Nanobody variants against a DRBM domain-containing protein from Aspergillus

The target is the DRBM domain-containing protein from Aspergillus, shown here as the stretch used for design, and the binder is a nanobody; residues are numbered sequentially along each chain.

Target sequence: MAAAYSPQASKWQDKLNEYCTQAKIAPPVYNFFTDRRGGRTAWSTSVTIQSPTSLYPLKFNARYFYDGTNNAQEDAAEVALGKLPPLRQA

Starting nanobody, the first template: QVQLQESGGGLVQAGGSLRLSCAASGRTFSRYAMGWFRQAPGKEREFVAAIDWFFGSTKYVDSVKGRFTISRDNSKNTVYLEMNSLKPEDTAVYYCGALLGLGGRITRPEDYDYWGQGTQVTVSS

Computed backbone of the complex, before any changes:
Amino acid sequence: MAAAYSPQASKWQDKLNEYCTQAKIAPPVYNFFTDRRGGRTAWSTSVTIQSPTSLYPLKFNARYFYDGTNNAQEDAAEVALGKLPPLRQA
Amino acid sequence: QVQLQESGGGLVQAGGSLRLSCAASGRTFSRYAMGWFRQAPGKEREFVAAIDWFFGSTKYVDSVKGRFTISRDNSKNTVYLEMNSLKPEDTAVYYCGALLGLGGRITRPEDYDYWGQGTQVTVSS
């Protein structure tokens, strides 16, 4: 079953991009996976964040497969932001 | 904002063991990468061991691999350095450091936000 459609198509992706910019690290990288059933393609993704503070790349998976890549990216970005540390204060 | 206090240093014979502790006070400990550094007289502060916040993954300088173990207990806001098979060249003041955020490198002392005052470890032959 497809996940609920977000009314702001890139809200979480924009927040994650801004987070990485403010943290002075590389932008997030998304890698996609597909699932095909009955001629339909559903998408999921893993977002990877490279941080010099971590010994290994941080990887956050979308929770579901979605009808489009953008919804998968939104979910992965939301998962990532829920787990990342707060930014330093200026 | 965060205060760090090392303990557990002392005089020990070569081949002996010590366990250093670093107690943190203040803000939430679990989101900090933590490191141990050491400084011998006339030398620069040297990376010894670090533990990241996300996976609890550890890194060691080559000279201590297999002898030292870093660990953390987030419920006690404490990081430990278990030092075994100590050698005279391990003699130094040992410092605990804390690094917040994602932009700093855990092996670079310049990138750490907070430091303890240090604990002396002396290994006699």

Every structure and every outcome below comes from a structure prediction model, and no assay has measured any of them.

1. The first replacement is T58S, in CDR2 of the nanobody. T58 sits at the edge of the interface, where it only grazes L55 of the target. Once the T58S variant is adopted, the binder is predicted to bind the target about as before, so the starting nanobody remains the template. S58 keeps the same marginal contact with target L55. Elsewhere, the side chain of binder R31 gains a hydrogen bond to the backbone of target K83, binder F55 reaches target L58, and binder D113 lies against target R88. These additions bring no predicted gain. Serine differs from threonine by only one methyl group, which may be why so little changes.

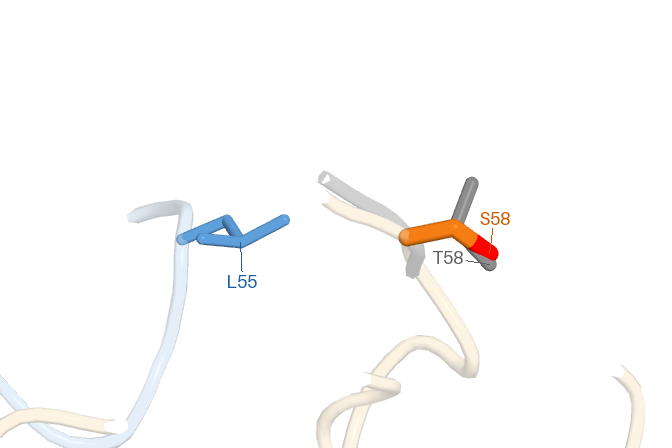
Close-up of T58S near target residue L55, with the old side chain in gray, the new one in orange and the target in blue. Throughout, dashed lines are the polar contacts of just the one model drawn; the discussion ignores those that don't recur across predictions.

2. The next design carries S57E, also in CDR2. In the template, S57 is a small polar residue resting against L55 and Y56 of the target. Variant S57E, scored against the target: a predicted loss in affinity. The template is therefore unchanged. The model cannot place E57 with confidence, so no contact can be credited to the new side chain. A likely reason is that glutamate is both larger than serine and negatively charged, which suits a surface formed by a leucine and a tyrosine poorly.

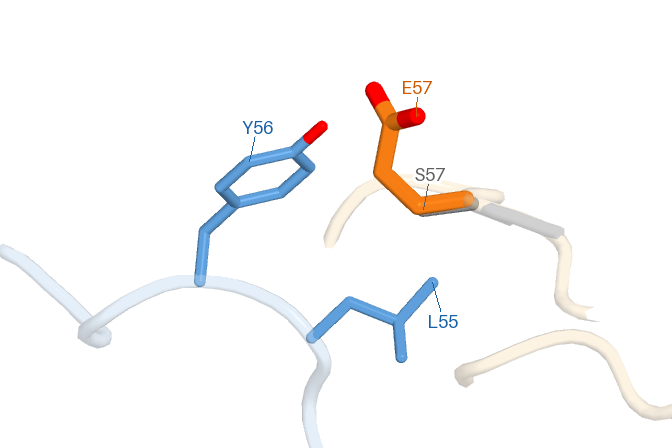
Close-up of S57E, with target residues L55 and Y56 drawn.

3. The replacement D52Y falls in CDR2 as well. D52 of the nanobody has only slight contact with the target, at T53, S54 and L55. The prediction is that D52Y weakens binding, and the starting nanobody stays in place as the template. Y52 has no reliably modelled position, so its contacts cannot be compared with those of the aspartate. Tyrosine is much bulkier than aspartate and lacks its charge; either difference could plausibly count against it here, and this design does not separate them.

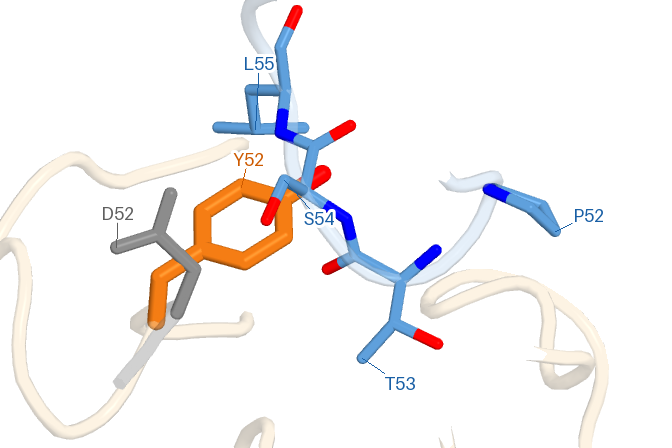
Close-up of D52Y, the variant laid onto the earlier design's pose, with target residues P52, T53, S54 and L55 drawn.

4. Attention moves to CDR3 with L100Y. In the template, L100 contributes through its backbone, which hydrogen-bonds to target R88; its side chain has no listed contact. L100Y leaves the predicted hold of the binder on the target, versus the template, tighter. The design becomes the new template. The side chain of Y100 now hydrogen-bonds to the backbone of target P86 and lies against P86 and R88. Binder F55 also reaches target L58, and binder L99 meets target T53, while R31 loses its hydrogen bond to the backbone of L84 and D111 its backbone hydrogen bond to R88. The gain probably reflects tyrosine's ability to combine an aromatic surface with a polar hydroxyl, neither of which leucine offers.

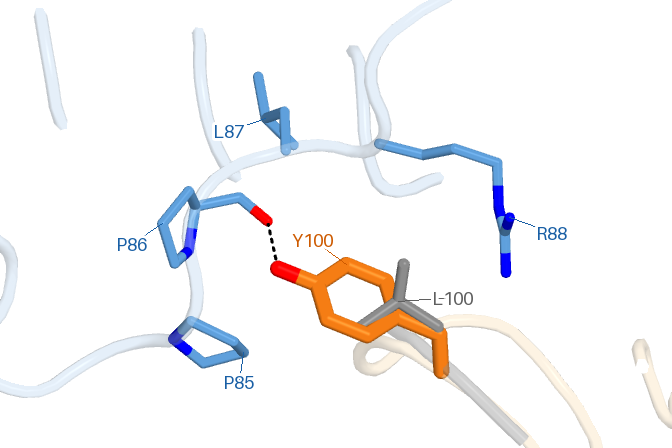
Close-up of L100Y, with target residues P85, P86, L87 and R88 drawn.

5. The same CDR3 position is replaced again, this time by Y100D. Y100 of the template bonds through its side chain to the backbone of target P86 and covers P86 and R88. In silico, Y100D should lower affinity for the target, and by a large margin. The template keeps its tyrosine. D100 is not placed with confidence. Aspartate could in principle attract the positively charged R88, but any such attraction evidently does not make up, in the prediction, for the lost aromatic surface; this is an inference, since the new side chain cannot be seen reliably.

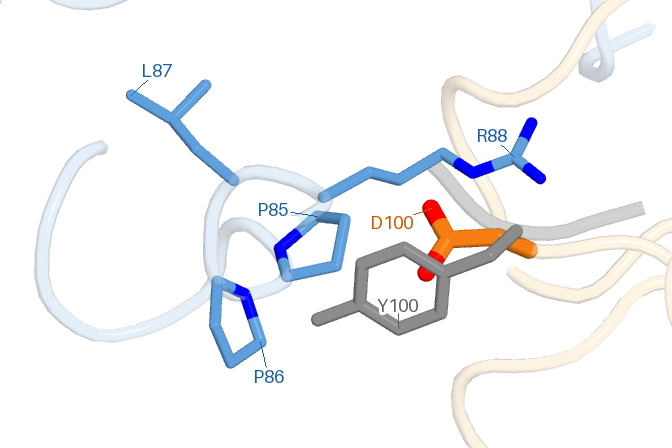
Close-up of Y100D, with target residues P85, P86, L87 and R88 drawn.

6. In CDR1, the replacement is R31H. R31 of the template lies against P85 and P86 of the target. R31H is predicted to render the binder far more potent at binding the target, and the design is adopted as the template. H31 touches P85 but no longer P86, so the size of the improvement is not explained by a broader contact. One possible reason is that histidine presents a compact aromatic ring to the proline, where arginine presents a long, flexible, charged chain.

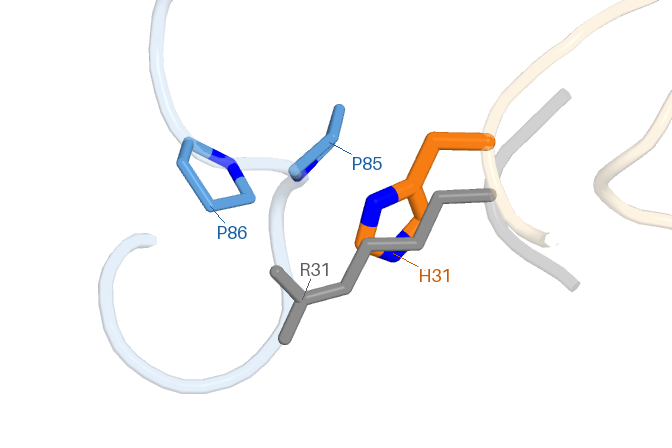
Close-up of R31H, with target residues P85 and P86 drawn.

7. T58S is now tried on a template that already carries L100Y and R31H. As before, T58 in CDR2 does no more than graze target L55. Once the T58S variant is adopted, the binder is predicted to bind the target more tightly, and the replacement is carried forward. S58 makes the same slight contact with L55 as the threonine did, and no other contact is listed as changing. The contacts therefore give no explanation for the gain. The same replacement made no clear difference in the starting nanobody, so its predicted value appears to depend on the surrounding sequence.

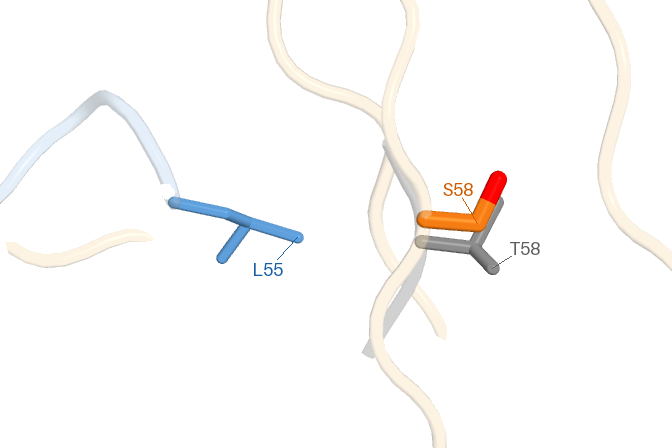
Close-up of T58S in the later template, with target residue L55 drawn.

8. The design R105P alters CDR3. R105 of the nanobody rests against P52 of the target. Variant R105P, scored against the target: a predicted loss in affinity. The template retains arginine. P105 still touches target P52, so the contact at this position survives and does not account for the loss. Proline is smaller than arginine and uncharged, but the model does not show which of these differences matters.

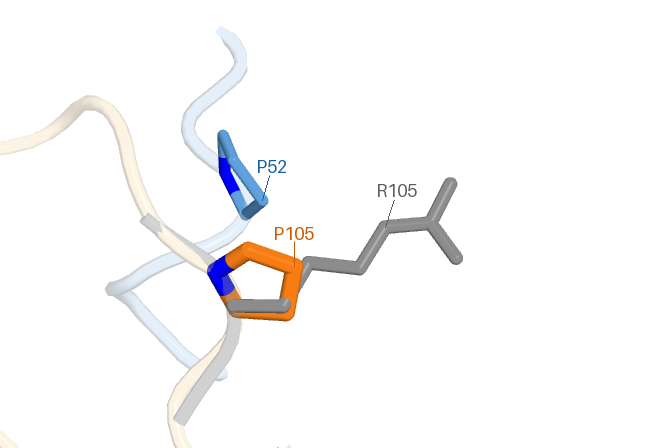
Close-up of R105P, with target residue P52 drawn.

9. A little further along CDR3, the replacement is I106Y. I106 is a hydrophobic residue that contacts T53 and L55 of the target. The prediction is that I106Y weakens binding severely, and the template is kept. Y106 still lies against L55 but loses T53, and binder D52 loses its contact with target S54. The likely reason is size: tyrosine is larger than isoleucine and seems not to fit the same space without disturbing its surroundings.

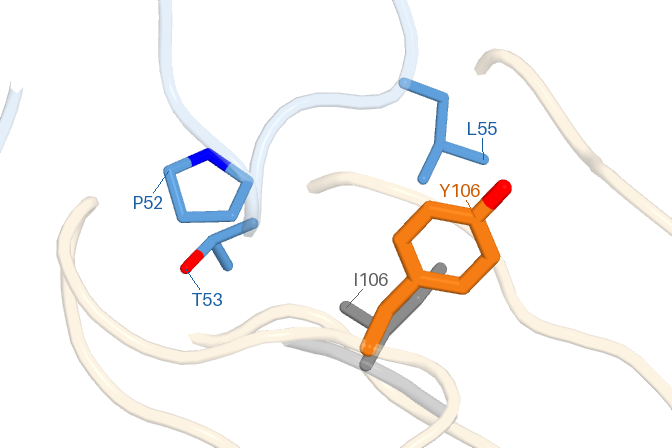
Close-up of I106Y, with target residues P52, T53 and L55 drawn.

10. G104N places a side chain on a CDR3 glycine. G104 has none of its own and meets the target entirely through its backbone, which hydrogen-bonds to T53. G104N leaves the predicted hold of the binder on the target, versus the template, much looser, and it is not carried forward. N104 keeps the backbone hydrogen bonding to T53. The losses appear at its neighbours: Y100 gives up its backbone hydrogen bond to target R88, R105 its contact with P52, and I106 its contact with L55. The added bulk of asparagine probably crowds the loop.

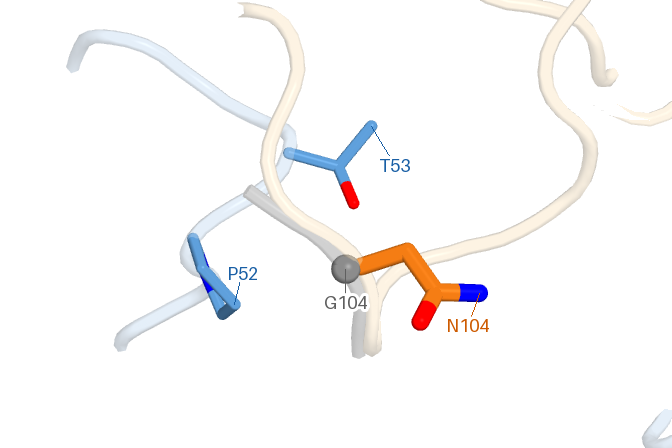
Close-up of G104N, with target residues P52 and T53 drawn.

11. Y100L restores the original leucine at position 100 of CDR3 within the current template. Y100 here hydrogen-bonds through its side chain to the backbone of target P86, lies against P86 and R88, and also hydrogen-bonds to R88 through its own backbone. In silico, Y100L should lower affinity for the target substantially, so the tyrosine stays. L100 retains only the backbone hydrogen bond to R88. Nearby, G101 gains a backbone hydrogen bond to target T53 while G103 loses one. Because the backbone bond at position 100 persists, the loss plausibly comes from the missing tyrosine side chain, with its ring and hydroxyl.

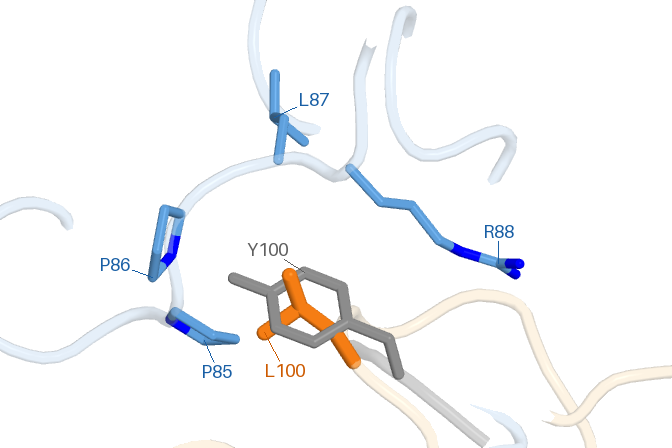
Close-up of Y100L, with target residues P85, P86, L87 and R88 drawn.

12. The replacement T107D lies in a part of CDR3 that has no lasting contact with the target. T107D is predicted to render the binder neither more nor less potent at binding the target, and the template is unchanged. D107 also makes no lasting contact. Binder R105 loses its contact with target P52, yet the prediction hardly moves, which suggests that this contact is not decisive on its own. The distance of position 107 from the target is the simplest explanation for its tolerance of a new charge.

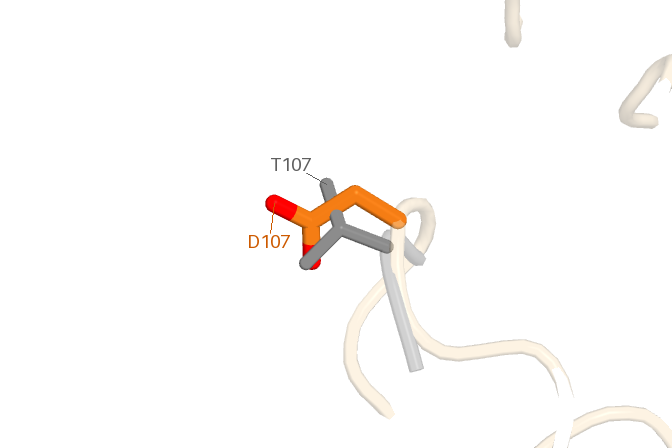
Close-up of T107D, where no target residue is close enough to be drawn.

13. G101L puts a large hydrophobic side chain on another CDR3 glycine. G101 has only marginal contact with T53 and P85 of the target. Once the G101L variant is adopted, the binder is predicted to bind the target far more loosely, and the glycine is retained. L101 makes fuller contact with both T53 and P85, while binder H31 gains P86 and binder F54 gains K83. Against this, D52 loses S54, and F55 loses Y56 and P57. The leucine's size probably displaces the CDR2 side of the interface, so that added contact at one position is paid for at others.

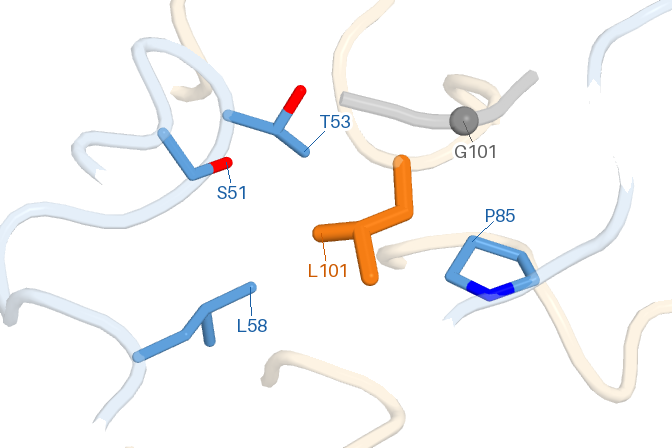
Close-up of G101L, with target residues S51, T53, L58 and P85 drawn.

14. Position 104 is taken up again with G104Y. As above, G104 meets target T53 through backbone hydrogen bonding alone. Variant G104Y, scored against the target: a large predicted loss in affinity. The template does not change. The model gives no dependable placement for Y104. Tyrosine is far larger than glycine, and a lack of room beside the target is the probable cause.

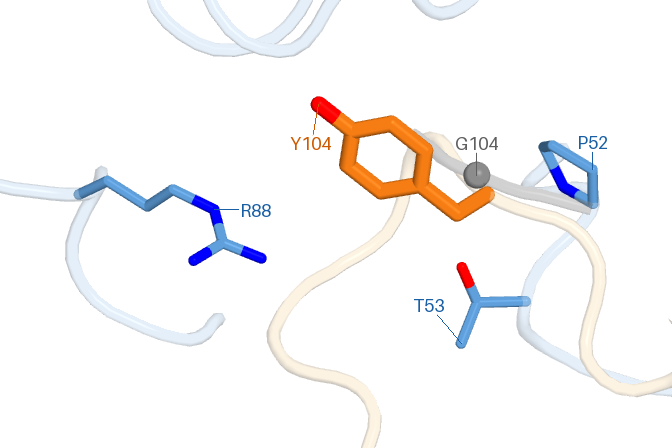
Close-up of G104Y, with target residues P52, T53 and R88 drawn.

15. G104H tests histidine at the same CDR3 position, where the template's glycine hydrogen-bonds to target T53 through its backbone. The prediction is that G104H weakens binding severely, and the glycine again remains. H104 preserves the backbone hydrogen bonding to T53, but contacts are lost around it: D52 with target S54, L99 with T53, and the backbone hydrogen bond from Y100 to R88. The side chain's bulk is again the likely reason, since the bonds made by position 104 itself are intact.

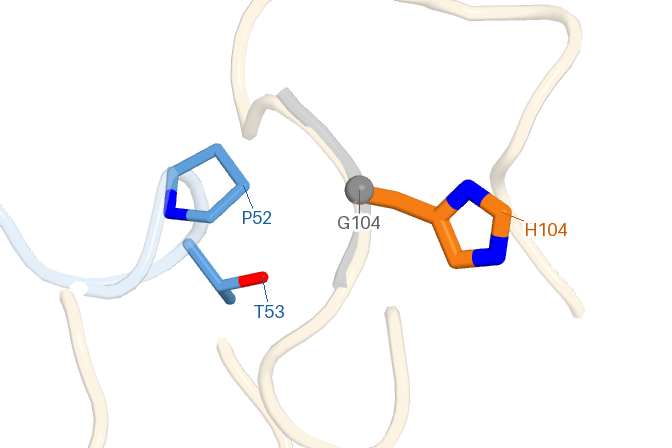
Close-up of G104H, with target residues P52 and T53 drawn.

16. L102Q changes the most deeply engaged residue of CDR3. L102 lies against Y19, I25, S51, L58 and P85 of the target, and its backbone hydrogen-bonds to S51 and T53. L102Q leaves the predicted hold of the binder on the target, versus the template, much looser, and the leucine is kept. Q102 touches A23 and L87 instead, and none of the former contacts remains. Y100 gains target P85 but loses its backbone hydrogen bond to R88. A polar amide is probably a poor substitute for leucine in a largely hydrophobic setting.

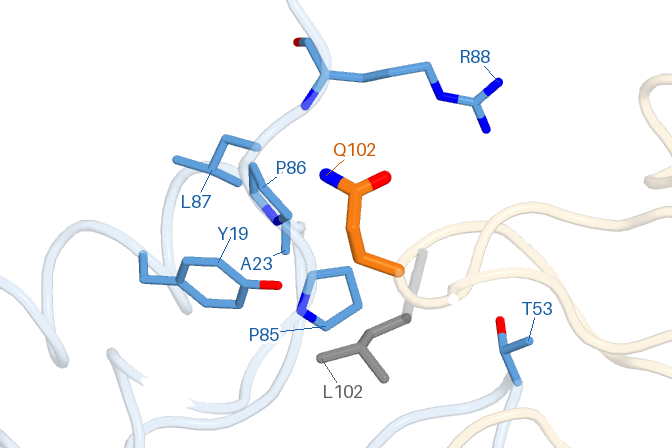
Close-up of L102Q, with target residues Y19, A23, T53, P85, P86, L87 and R88 drawn.

17. G104A is the smallest replacement possible at position 104, adding a single methyl group to a glycine that hydrogen-bonds to target T53 through its backbone. In silico, G104A should lower affinity for the target by a large margin, and the template stands. A104 keeps the backbone hydrogen bonding, yet L99 loses T53, L102 loses L58, and R105 loses P52. Even a methyl group, it seems, takes up space that this part of the loop needs.

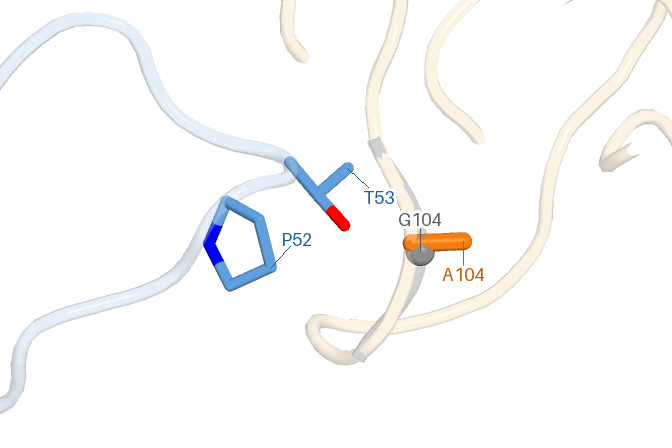
Close-up of G104A, with target residues P52 and T53 drawn.

18. H31I returns to CDR1, where H31 of the template rests against target P85. H31I is predicted to render the binder far less potent at binding the target, and the histidine is retained. I31 has no lasting contact with the target. G101 gains a backbone hydrogen bond to T53, but D52 loses both its contact with S54 and its side-chain hydrogen bond to the backbone of L55, and F55 loses P57. Isoleucine is hydrophobic but has no aromatic ring, which may be what the proline favors.

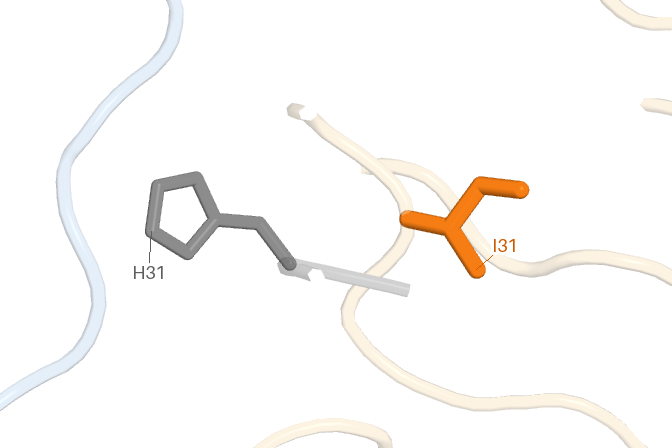
Close-up of H31I, the old binder laid onto the new pose, where no target residue is close enough to be drawn.

The best design overall is the template reached with T58S in the seventh trial. It differs from the starting nanobody by R31H/T58S/L100Y and is predicted to bind far more tightly, with moderate confidence in its modelled interface.

Final nanobody: QVQLQESGGGLVQAGGSLRLSCAASGRTFSHYAMGWFRQAPGKEREFVAAIDWFFGSSKYVDSVKGRFTISRDNSKNTVYLEMNSLKPEDTAVYYCGALYGLGGRITRPEDYDYWGQGTQVTVSS

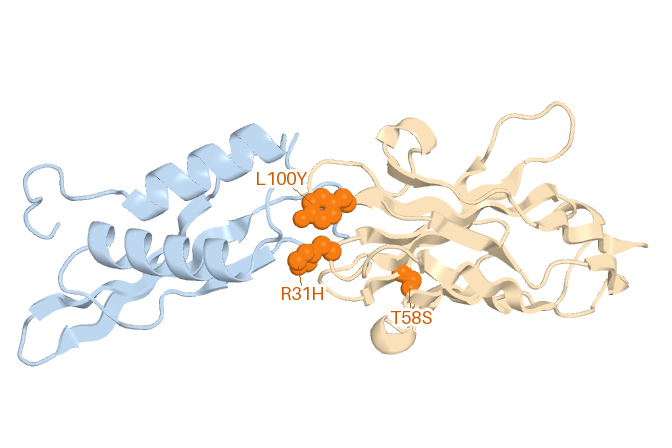
The whole final complex, with the target in pale blue, the binder in pale orange and the side chains that differ from the start as orange spheres.

What this target wants from a binder, as far as the predictions show, is a closely fitted CDR3 supported by CDR1 and CDR2. At position 102 they favor a hydrophobic side chain, leucine, among target Y19, I25, L58 and P85, and disfavor polar glutamine. At position 100 they favor tyrosine, which serves P86 and R88 better than leucine or aspartate. Position 104 should remain glycine, since alanine, asparagine, histidine and tyrosine are all predicted to cost a great deal; position 101 also favors glycine, though only leucine is tested against it. At position 106, isoleucine is preferred to the bulkier tyrosine beside T53 and L55.

In CDR1, histidine at position 31 is favored over arginine and isoleucine next to P85. In CDR2, the predictions favor a small, uncharged serine at position 57 and aspartate at position 52, while serine at position 58 helps only in the later template, for reasons the contacts do not reveal. Arginine at 105 is preferred to proline, again without a clear cause. F54 and F55, which cover target residues including Y56 and L58, and D113, which forms a salt bridge with R88, also appear to support the interface, but no replacement tests them. The main things to avoid are added bulk at the CDR3 glycines, charge at position 57 and polarity at position 102.